Researcher: A helical glutamate on this HEPN domain-containing protein lies cradled by an antibody Fv's heavy-chain loops.

The target sequence is: MKRVSKEWIKIAMEDLRSAECLFTFSLYRMVCYHAQQAVEKILKATLTEHEAEFSRTHNILDLCNAVEKAGHKAPLIAEDAIFLNSIYRARYPSDLGLLPSGEPTKEDADKALAIAKNVKNWLKDIEREHR

The starting Fv is: VH: QVQLVQSGAEVKKPGASVKVSCKAFGYTFTDHMTHWVRQAPGQGLEWVGWILPAEDTTNYAQKFQGRVTMTRDTSISTAYMELSRLRSDDTAVYYCARLDPYLRAFGIWGQGTMVTVSS VL: DIQMTQSPSSVSASVGDRVTIACRASESVYNALNWYQQRPGKAPQLLIYAATNLHSGVPSRFSGSGSGTDFTLTINSLQPEDFATYYCQQLNFSSLTFGGGTKLEIK

Here is the predicted structure of the unmutated complex.
Amino acid sequence: MKRVSKEWIKIAMEDLRSAECLFTFSLYRMVCYHAQQAVEKILKATLTEHEAEFSRTHNILDLCNAVEKAGHKAPLIAEDAIFLNSIYRARYPSDLGLLPSGEPTKEDADKALAIAKNVKNWLKDIEREHR
Amino acid sequence: QVQLVQSGAEVKKPGASVKVSCKAFGYTFTDHMTHWVRQAPGQGLEWVGWILPAEDTTNYAQKFQGRVTMTRDTSISTAYMELSRLRSDDTAVYYCARLDPYLRAFGIWGQGTMVTVSS
Amino acid sequence: DIQMTQSPSSVSASVGDRVTIACRASESVYNALNWYQQRPGKAPQLLIYAATNLHSGVPSRFSGSGSGTDFTLTINSLQPEDFATYYCQQLNFSSLTFGGGTKLEIK
């Protein structure tokens, strides 16, 4: 595994752990933020490992498209990518766009965390295939 | 209570268009994709496409590209599917459905709308 | 698009029998595979999600197994209410497809 890919994965695992801890404190906006960041970094690590090009972006849908273009199955459905994009934009009050309450809920945080855990499991499968 | 309520049955002639509605209850319509699935009599299920109401973003199955249009009216939490240039093999029950984002499966289906295309 | 091949297309069985239904994907879908039951004249109902997880309210006689390309729905001790058509369905980033269905008929 390339050094840059390992750096992305290390930071992604810290984001995921942060989200898990923050959930126990009911800090749901920050759970969603760190869950999105974990997914973003895992996707970037995968693209870097397979020498695929991608733009500098926080857009999960664009990263999933790049993973598919590189010949891998993206680890989340389009609905999940769109959801993660929306909760990323909602990290500031003026950007509380697509969320029902304008603030991320416990349900949003639970969903974001579940998506991030599935993407982590997908990464383990990709690592096995690479070896 | 979460549910999807569809418009009533339609009878159309070949070459016409049909527009089926799907009204959402009990959840925030704009936060979820609405999918459309059809089933010809005695046949299997066939995915038609989805719409994301908040961004008016759509994705259609290749078979329906150029004939299907999905729209929405967010003020009444209603999705629409319009199929043009109808032919007899478009005779089917058309379902709307919501994907449960946690289960990643269709847990909520509309009751179905029968569309009959006959001369 | 990922093609889902379901077999058999129909099966006749008696109450109390064990029935298995197979679903094969044309390429790996990991565990993004769902099973639905559809009774005549009704919308489909979710049975199993993520290949192996029973949906709420589904009897324990139903089980799902498999990953990647090969999946199985098993009904242990068939009951009269299990007379229906069963569909597998895959879901990935770019596509959503159903299997052709398996009609379960009681002998």
């Amino acid at each position: 595994m390339k050094r840059v890919s390992k750096e992305w994965i290390k930071i992604a695992m810290e984001d995921l752990r942060s989200a898990e801890c923050l959930f126990t404190f009911s800090l749901y906006r920050m759970v969603c933020y760190h869950a999105q960041q974990a997914v973003e970094k895992i996707l970037k690590a995968t693209l870097t490992e397979h020498e695929a090009e991608f733009s500098r972006t926080h857009n999960i849908l664009d990263l999933c498209n790049a993973v598919e273009k590189a010949g891998h199955k993206a680890p989340l459905i389009a609905e999940d990518a769109i959801f993660l994009n929306s909760i990323y934009r909602a990290r500031y009050p003026s950007d509380l766009g697509l969320l029902p309450s304008g603030e991320p809920t416990k349900e949003d945080a639970d969903k974001a965390l579940a998506i991030a855990k599935n993407v982590k499991n997908w990464l383990k499968d990709i690592e096995r295939e690479h070896r | 209570q979460v549910q999807l309520v569809q418009s009533g049955a339609e009878v159309k002639k070949p070459g016409a268009s049909v527009k089926v509605s799907c009204k959402a209850f009990g959840y925030t319509f704009t936060d979820h994709m609405t999918h459309w699935v059809r089933q010809a009599p005695g046949q299997g299920l066939e995915w038609v496409g989805w719409i994301l109401p908040a961004e008016d973003t759509t994705n259609y199955a290749q078979k329906f590209q150029g004939r299907v249009t999905m729209t929405r009216d967010t003020s009444i939490s209603t999705a629409y599917m319009e199929l043009s240039r109808l032919r007899s093999d478009d005779t089917a029950v058309y379902y709307c459905a919501r994907l449960d984002p946690y289960l990643r499966a269709f847990g909520i289906w509309g009751q179905g709308t029968m569309v009959t295309v006959s001369s | 698009d990922i093609q889902m091949t379901q077999s058999p297309s129909s099966v006749s069985a008696s109450v109390g029998d064990r029935v298995t239904i197979a679903c094969r994907a044309s390429e790996s879908v990991y565990n993004a595979l769902n099973w639905y039951q559809q009774r005549p004249g009704k919308a489909p109902q979710l049975l199993i999600y993520a290949a192996t997880n029973l949906h709420s309210g589904v009897p324990s006689r139903f089980s799902g197994s498999g990953s990647g390309t090969d999946f199985t729905l098993t009904i242990n001790s068939l009951q009269p209410e299990d007379f229906a058509t069963y569909y597998c369905q895959q879901l990935n980033f770019s596509s959503l497809t159903f299997g052709g269905g398996t009609k379960l008929e009681i002998k």

Modeller: That is target E79, hydrogen-bonded to heavy H35, numbering sequentially along each chain. All structures and binding outcomes here are computer predictions, not measurements.

Researcher: The first trial combines heavy D31T with light Y30F and S94G. Heavy D31 grazes the target, while light Y30 and S94 hydrogen-bond to target D125 and E68, respectively. What happens?

Modeller: The modelled interface deteriorates sharply, with no reliable pose. Losing both hydroxyls may matter, but their effects cannot be separated.

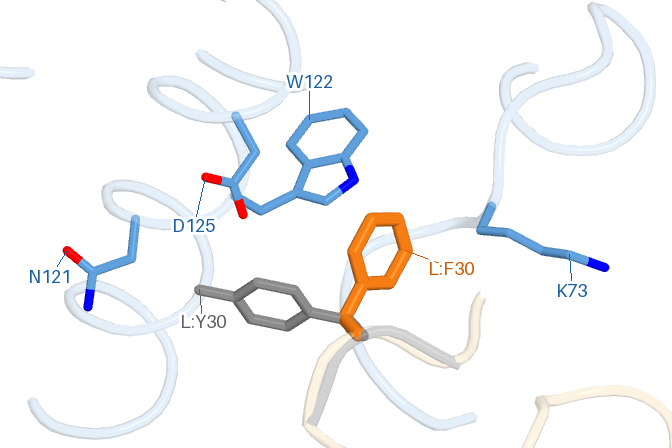
Light Y30F overlaid on the earlier pose near target D125, with the old side chain gray, the new orange and target residues blue. The close-ups each come from a single predicted structure, whose polar contacts are dashed; the discussion ignores those that don't recur across predictions.

Researcher: What about heavy W50Y with light E27R and F93H? The tryptophan touches target A78, the glutamate pairs with target K73, and the phenylalanine nestles among target L61, C64, L76 and their neighbours.

Modeller: That is computed to be highly unfavorable, and placement becomes uncertain. Charge reversal beside lysine and a polar ring in greasy surroundings are plausible causes.

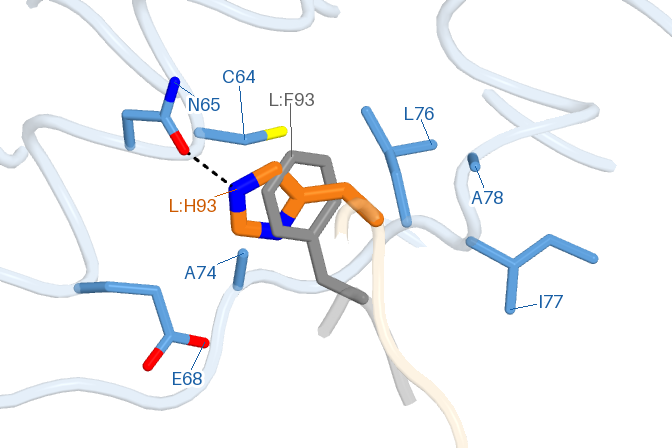
Light F93H beside target C64, L76 and I77.

Researcher: And heavy R104A with light N92F? The arginine rests on target I77 and salt-bridges target D80; the asparagine skims target K73 and I77.

Modeller: The modelled interaction gets much weaker. No dependable pose emerges, though alanine cannot keep the salt bridge.

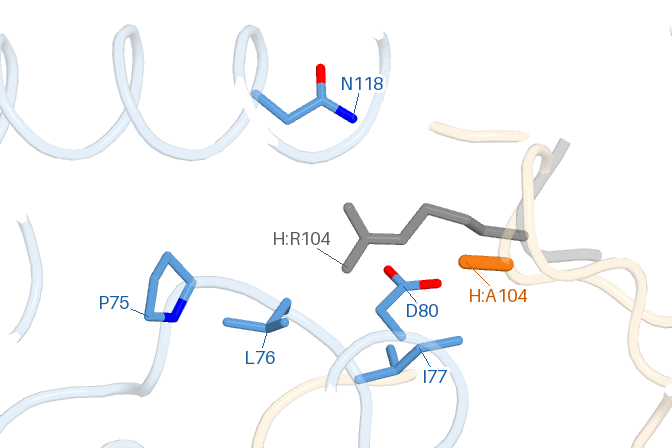
Heavy R104A overlaid on the earlier pose near target I77 and D80.

Researcher: Suppose light S94P alone replaces the serine bonded to target E68?

Modeller: It is far inferior by the score, without a trustworthy pose. Proline removes the hydroxyl and backbone NH, and may distort the loop.

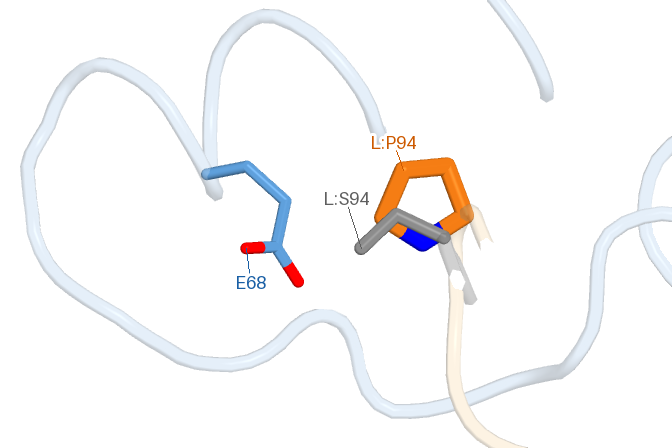
Light S94P beside target E68.

Researcher: Heavy L99 lies against target E79. How does heavy L99I fare?

Modeller: The modelled interface improves, making this the working design. Isoleucine keeps that contact, while light Y30 loses its bond to target D125. The contacts don't explain the gain.

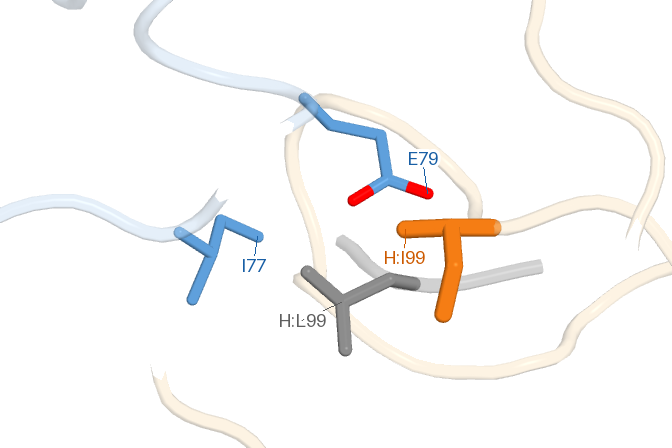
Heavy L99I beside target I77 and E79.

Researcher: Next come heavy D31Y, I99L and R104L. Here the aspartate bonds to target L98's backbone, the isoleucine meets target E79, and the arginine holds target I77 and D80.

Modeller: The combination is computed to be very unfavorable, with no credible placement. Both variants lacking heavy R104 fare badly, suggesting its charge matters, though neither isolates it.

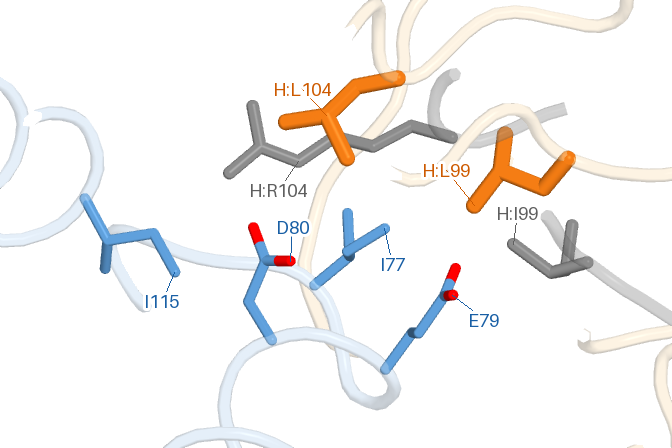
Heavy R104L and I99L near target I77, E79 and D80.

Researcher: What of heavy M33V with light A32N? The methionine touches target A78, E79 and I82; the alanine has no steady partner.

Modeller: The modelled interaction gets much stronger, and both substitutions stay. Valine retains target A78 and E79, while asparagine hydrogen-bonds to target N118 and the backbone of target P75. Those bonds may help, but either substitution could be responsible.

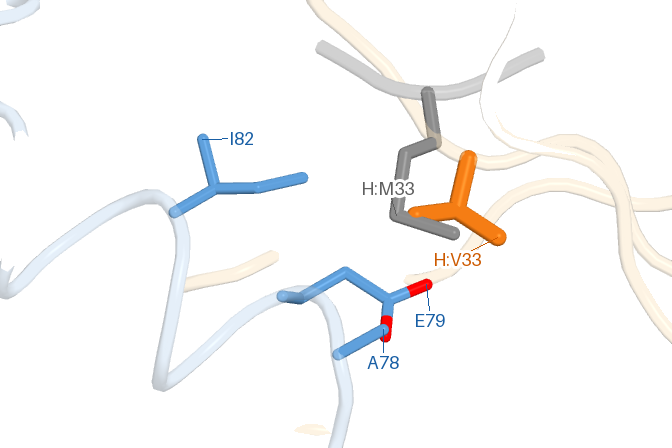
Heavy M33V beside target A78, E79 and I82.

Researcher: Consider heavy I99V with light H55D and N92T. The isoleucine now touches target I77 and E79, the histidine lacks lasting contacts, and the asparagine brushes the target's K73–I77 loop.

Modeller: By the score, this is inferior to the working design. Threonine meets target K73, but light I2 and E27 stop packing there, and valine loses target I77. Reduced packing may be the cost.

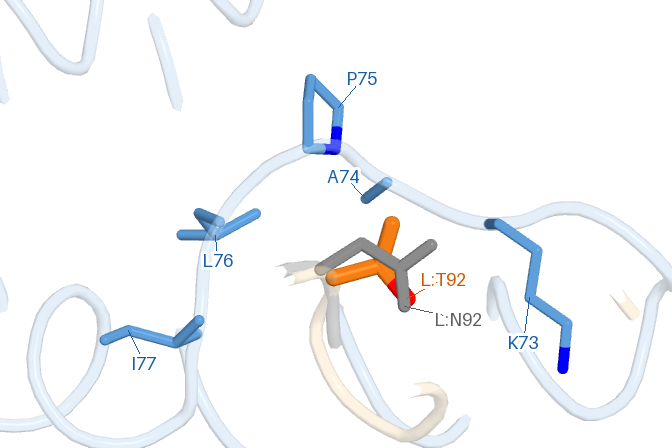
Light N92T along target K73–I77.

Researcher: And heavy D31G with light N31S? The aspartate now grazes target I82; the asparagine hydrogen-bonds to target N118.

Modeller: The modelled interface deteriorates. Glycine still grazes target I82, but serine loses the bond, perhaps through shorter reach, and light N32 releases target P75.

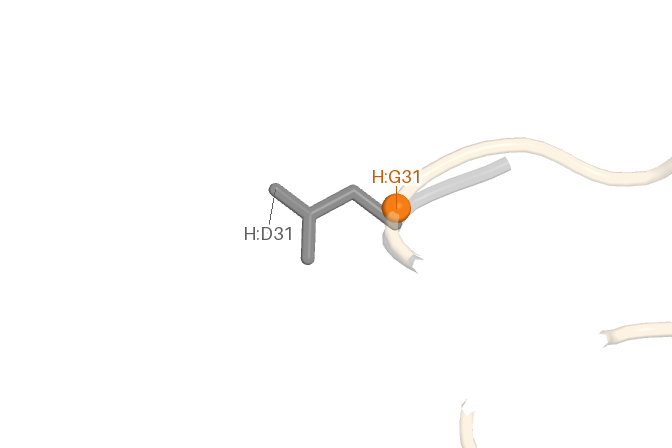
Heavy D31G, with no target residue close enough to draw.

Researcher: What do light F93M and S94Q do? The phenylalanine contacts target L61, C64, N65, E68 and A78; the serine now only skims target E68 and nearby residues.

Modeller: They make the modelled interaction far weaker. Glutamine bonds to target E68, while methionine trades target N65 and E68 for L76 and I77. Losing the ring and a backbone bond to target A74 may outweigh those gains.

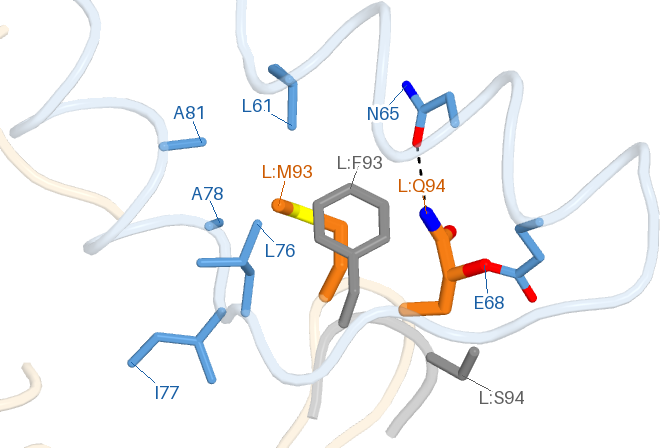
Light F93M and S94Q near target L61, E68 and L76.

Researcher: Take heavy N59H and I99F. The asparagine hydrogen-bonds to target E68, and the isoleucine sits against target I77 and E79.

Modeller: Here the modelled interface deteriorates greatly. Histidine loses the bond; phenylalanine keeps isoleucine's partners, but the pose shifts, possibly to accommodate its bulk.

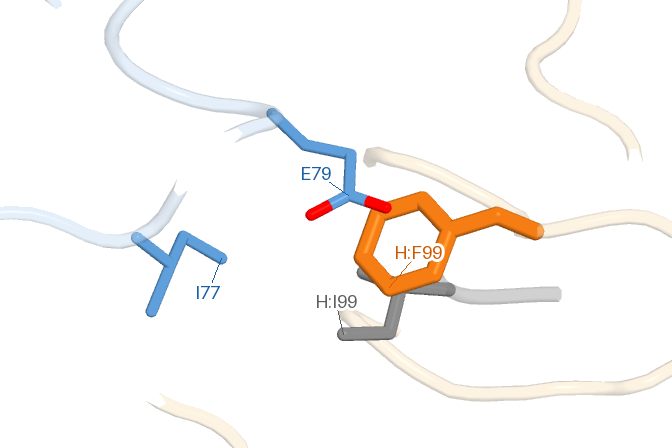
Heavy I99F beside target I77 and E79.

Researcher: Light L91 leans on target I77. What follows from light L91T?

Modeller: The modelled interface is about as good, so the working design stands. Threonine only brushes target I77, but gains elsewhere, including light N92 bonding to target N118, may compensate.

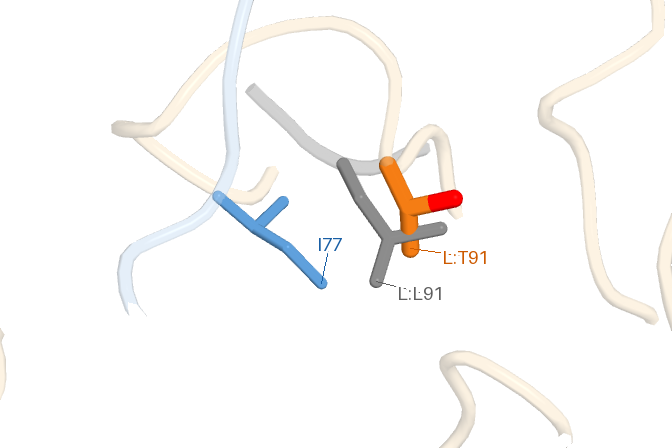
Light L91T beside target I77.

Researcher: How about heavy I99P with light L91F and F93M? The isoleucine and leucine both touch target I77, and the phenylalanine lies against the target helix bearing L61.

Modeller: The set is far inferior by the score, leaving no convincing pose. Backbone strain or crowding could contribute.

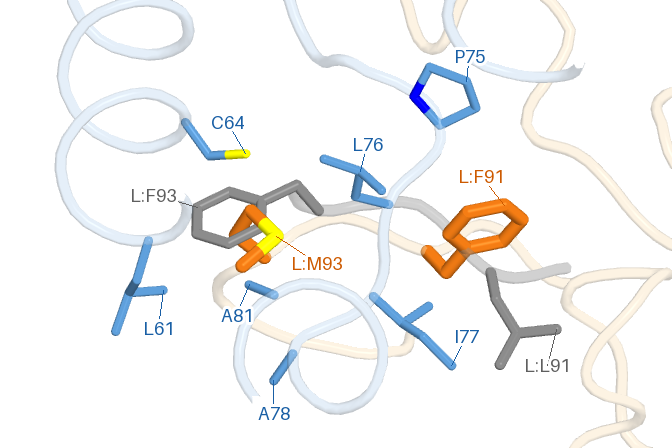
Light F93M and L91F near target L61, C64 and I77.

Researcher: And light L91T, N92F and F93Y? The leucine touches target I77, the asparagine brushes that loop, and the phenylalanine adds backbone bonds to target A74 and L76 to its helix contacts.

Modeller: The modelled interface improves, and all three are kept. Threonine grazes target I77, light F92 takes over the backbone bond to target L76 and meets target N118 and W122, and light Y93 lies against target K73 and W122. Aromatic packing around that tryptophan probably helps, though neither ring earns sole credit.

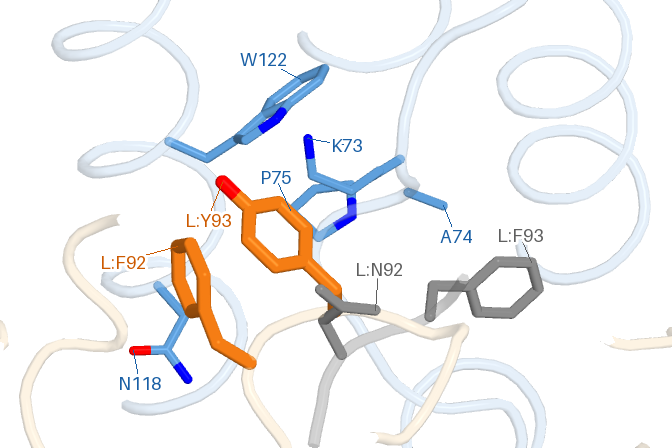
Light F93Y and N92F near target K73, N118 and W122, with the old binder overlaid on the new pose.

Researcher: Which design is best overall?

Modeller: This one, far superior to the start by the score. It carries heavy M33V and L99I with light A32N, L91T, N92F and F93Y.

Its sequence is: VH: QVQLVQSGAEVKKPGASVKVSCKAFGYTFTDHVTHWVRQAPGQGLEWVGWILPAEDTTNYAQKFQGRVTMTRDTSISTAYMELSRLRSDDTAVYYCARIDPYLRAFGIWGQGTMVTVSS VL: DIQMTQSPSSVSASVGDRVTIACRASESVYNNLNWYQQRPGKAPQLLIYAATNLHSGVPSRFSGSGSGTDFTLTINSLQPEDFATYYCQQTFYSSLTFGGGTKLEIK

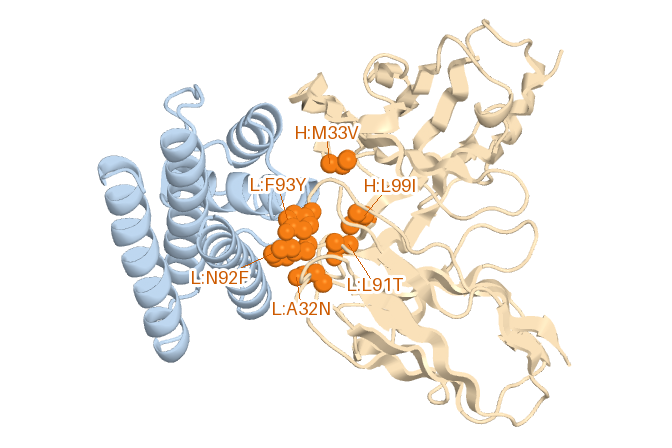
The final complex, target pale blue and binder pale orange, with side chains differing from the start as orange spheres.

Researcher: What does this target want from a binder?

Modeller: The predictions favor compact, branched heavy V33 and I99 around target E79, with heavy H35 supplying a hydrogen bond and positive heavy R104 facing target D80. They favor aromatics at light 92 and 93 against target W122, and heavy W50 against target L61 and A78. Polar partners complete the modelled interface: light N32 for target N118, light Y30 for target D125, and heavy N59 and light S94 for target E68.

They disfavor proline at light 94. Less certainly, since these come in combinations, they disfavor removing heavy R104, shortening light N31, histidine or methionine at light 93, and valine, phenylalanine or proline at heavy 99.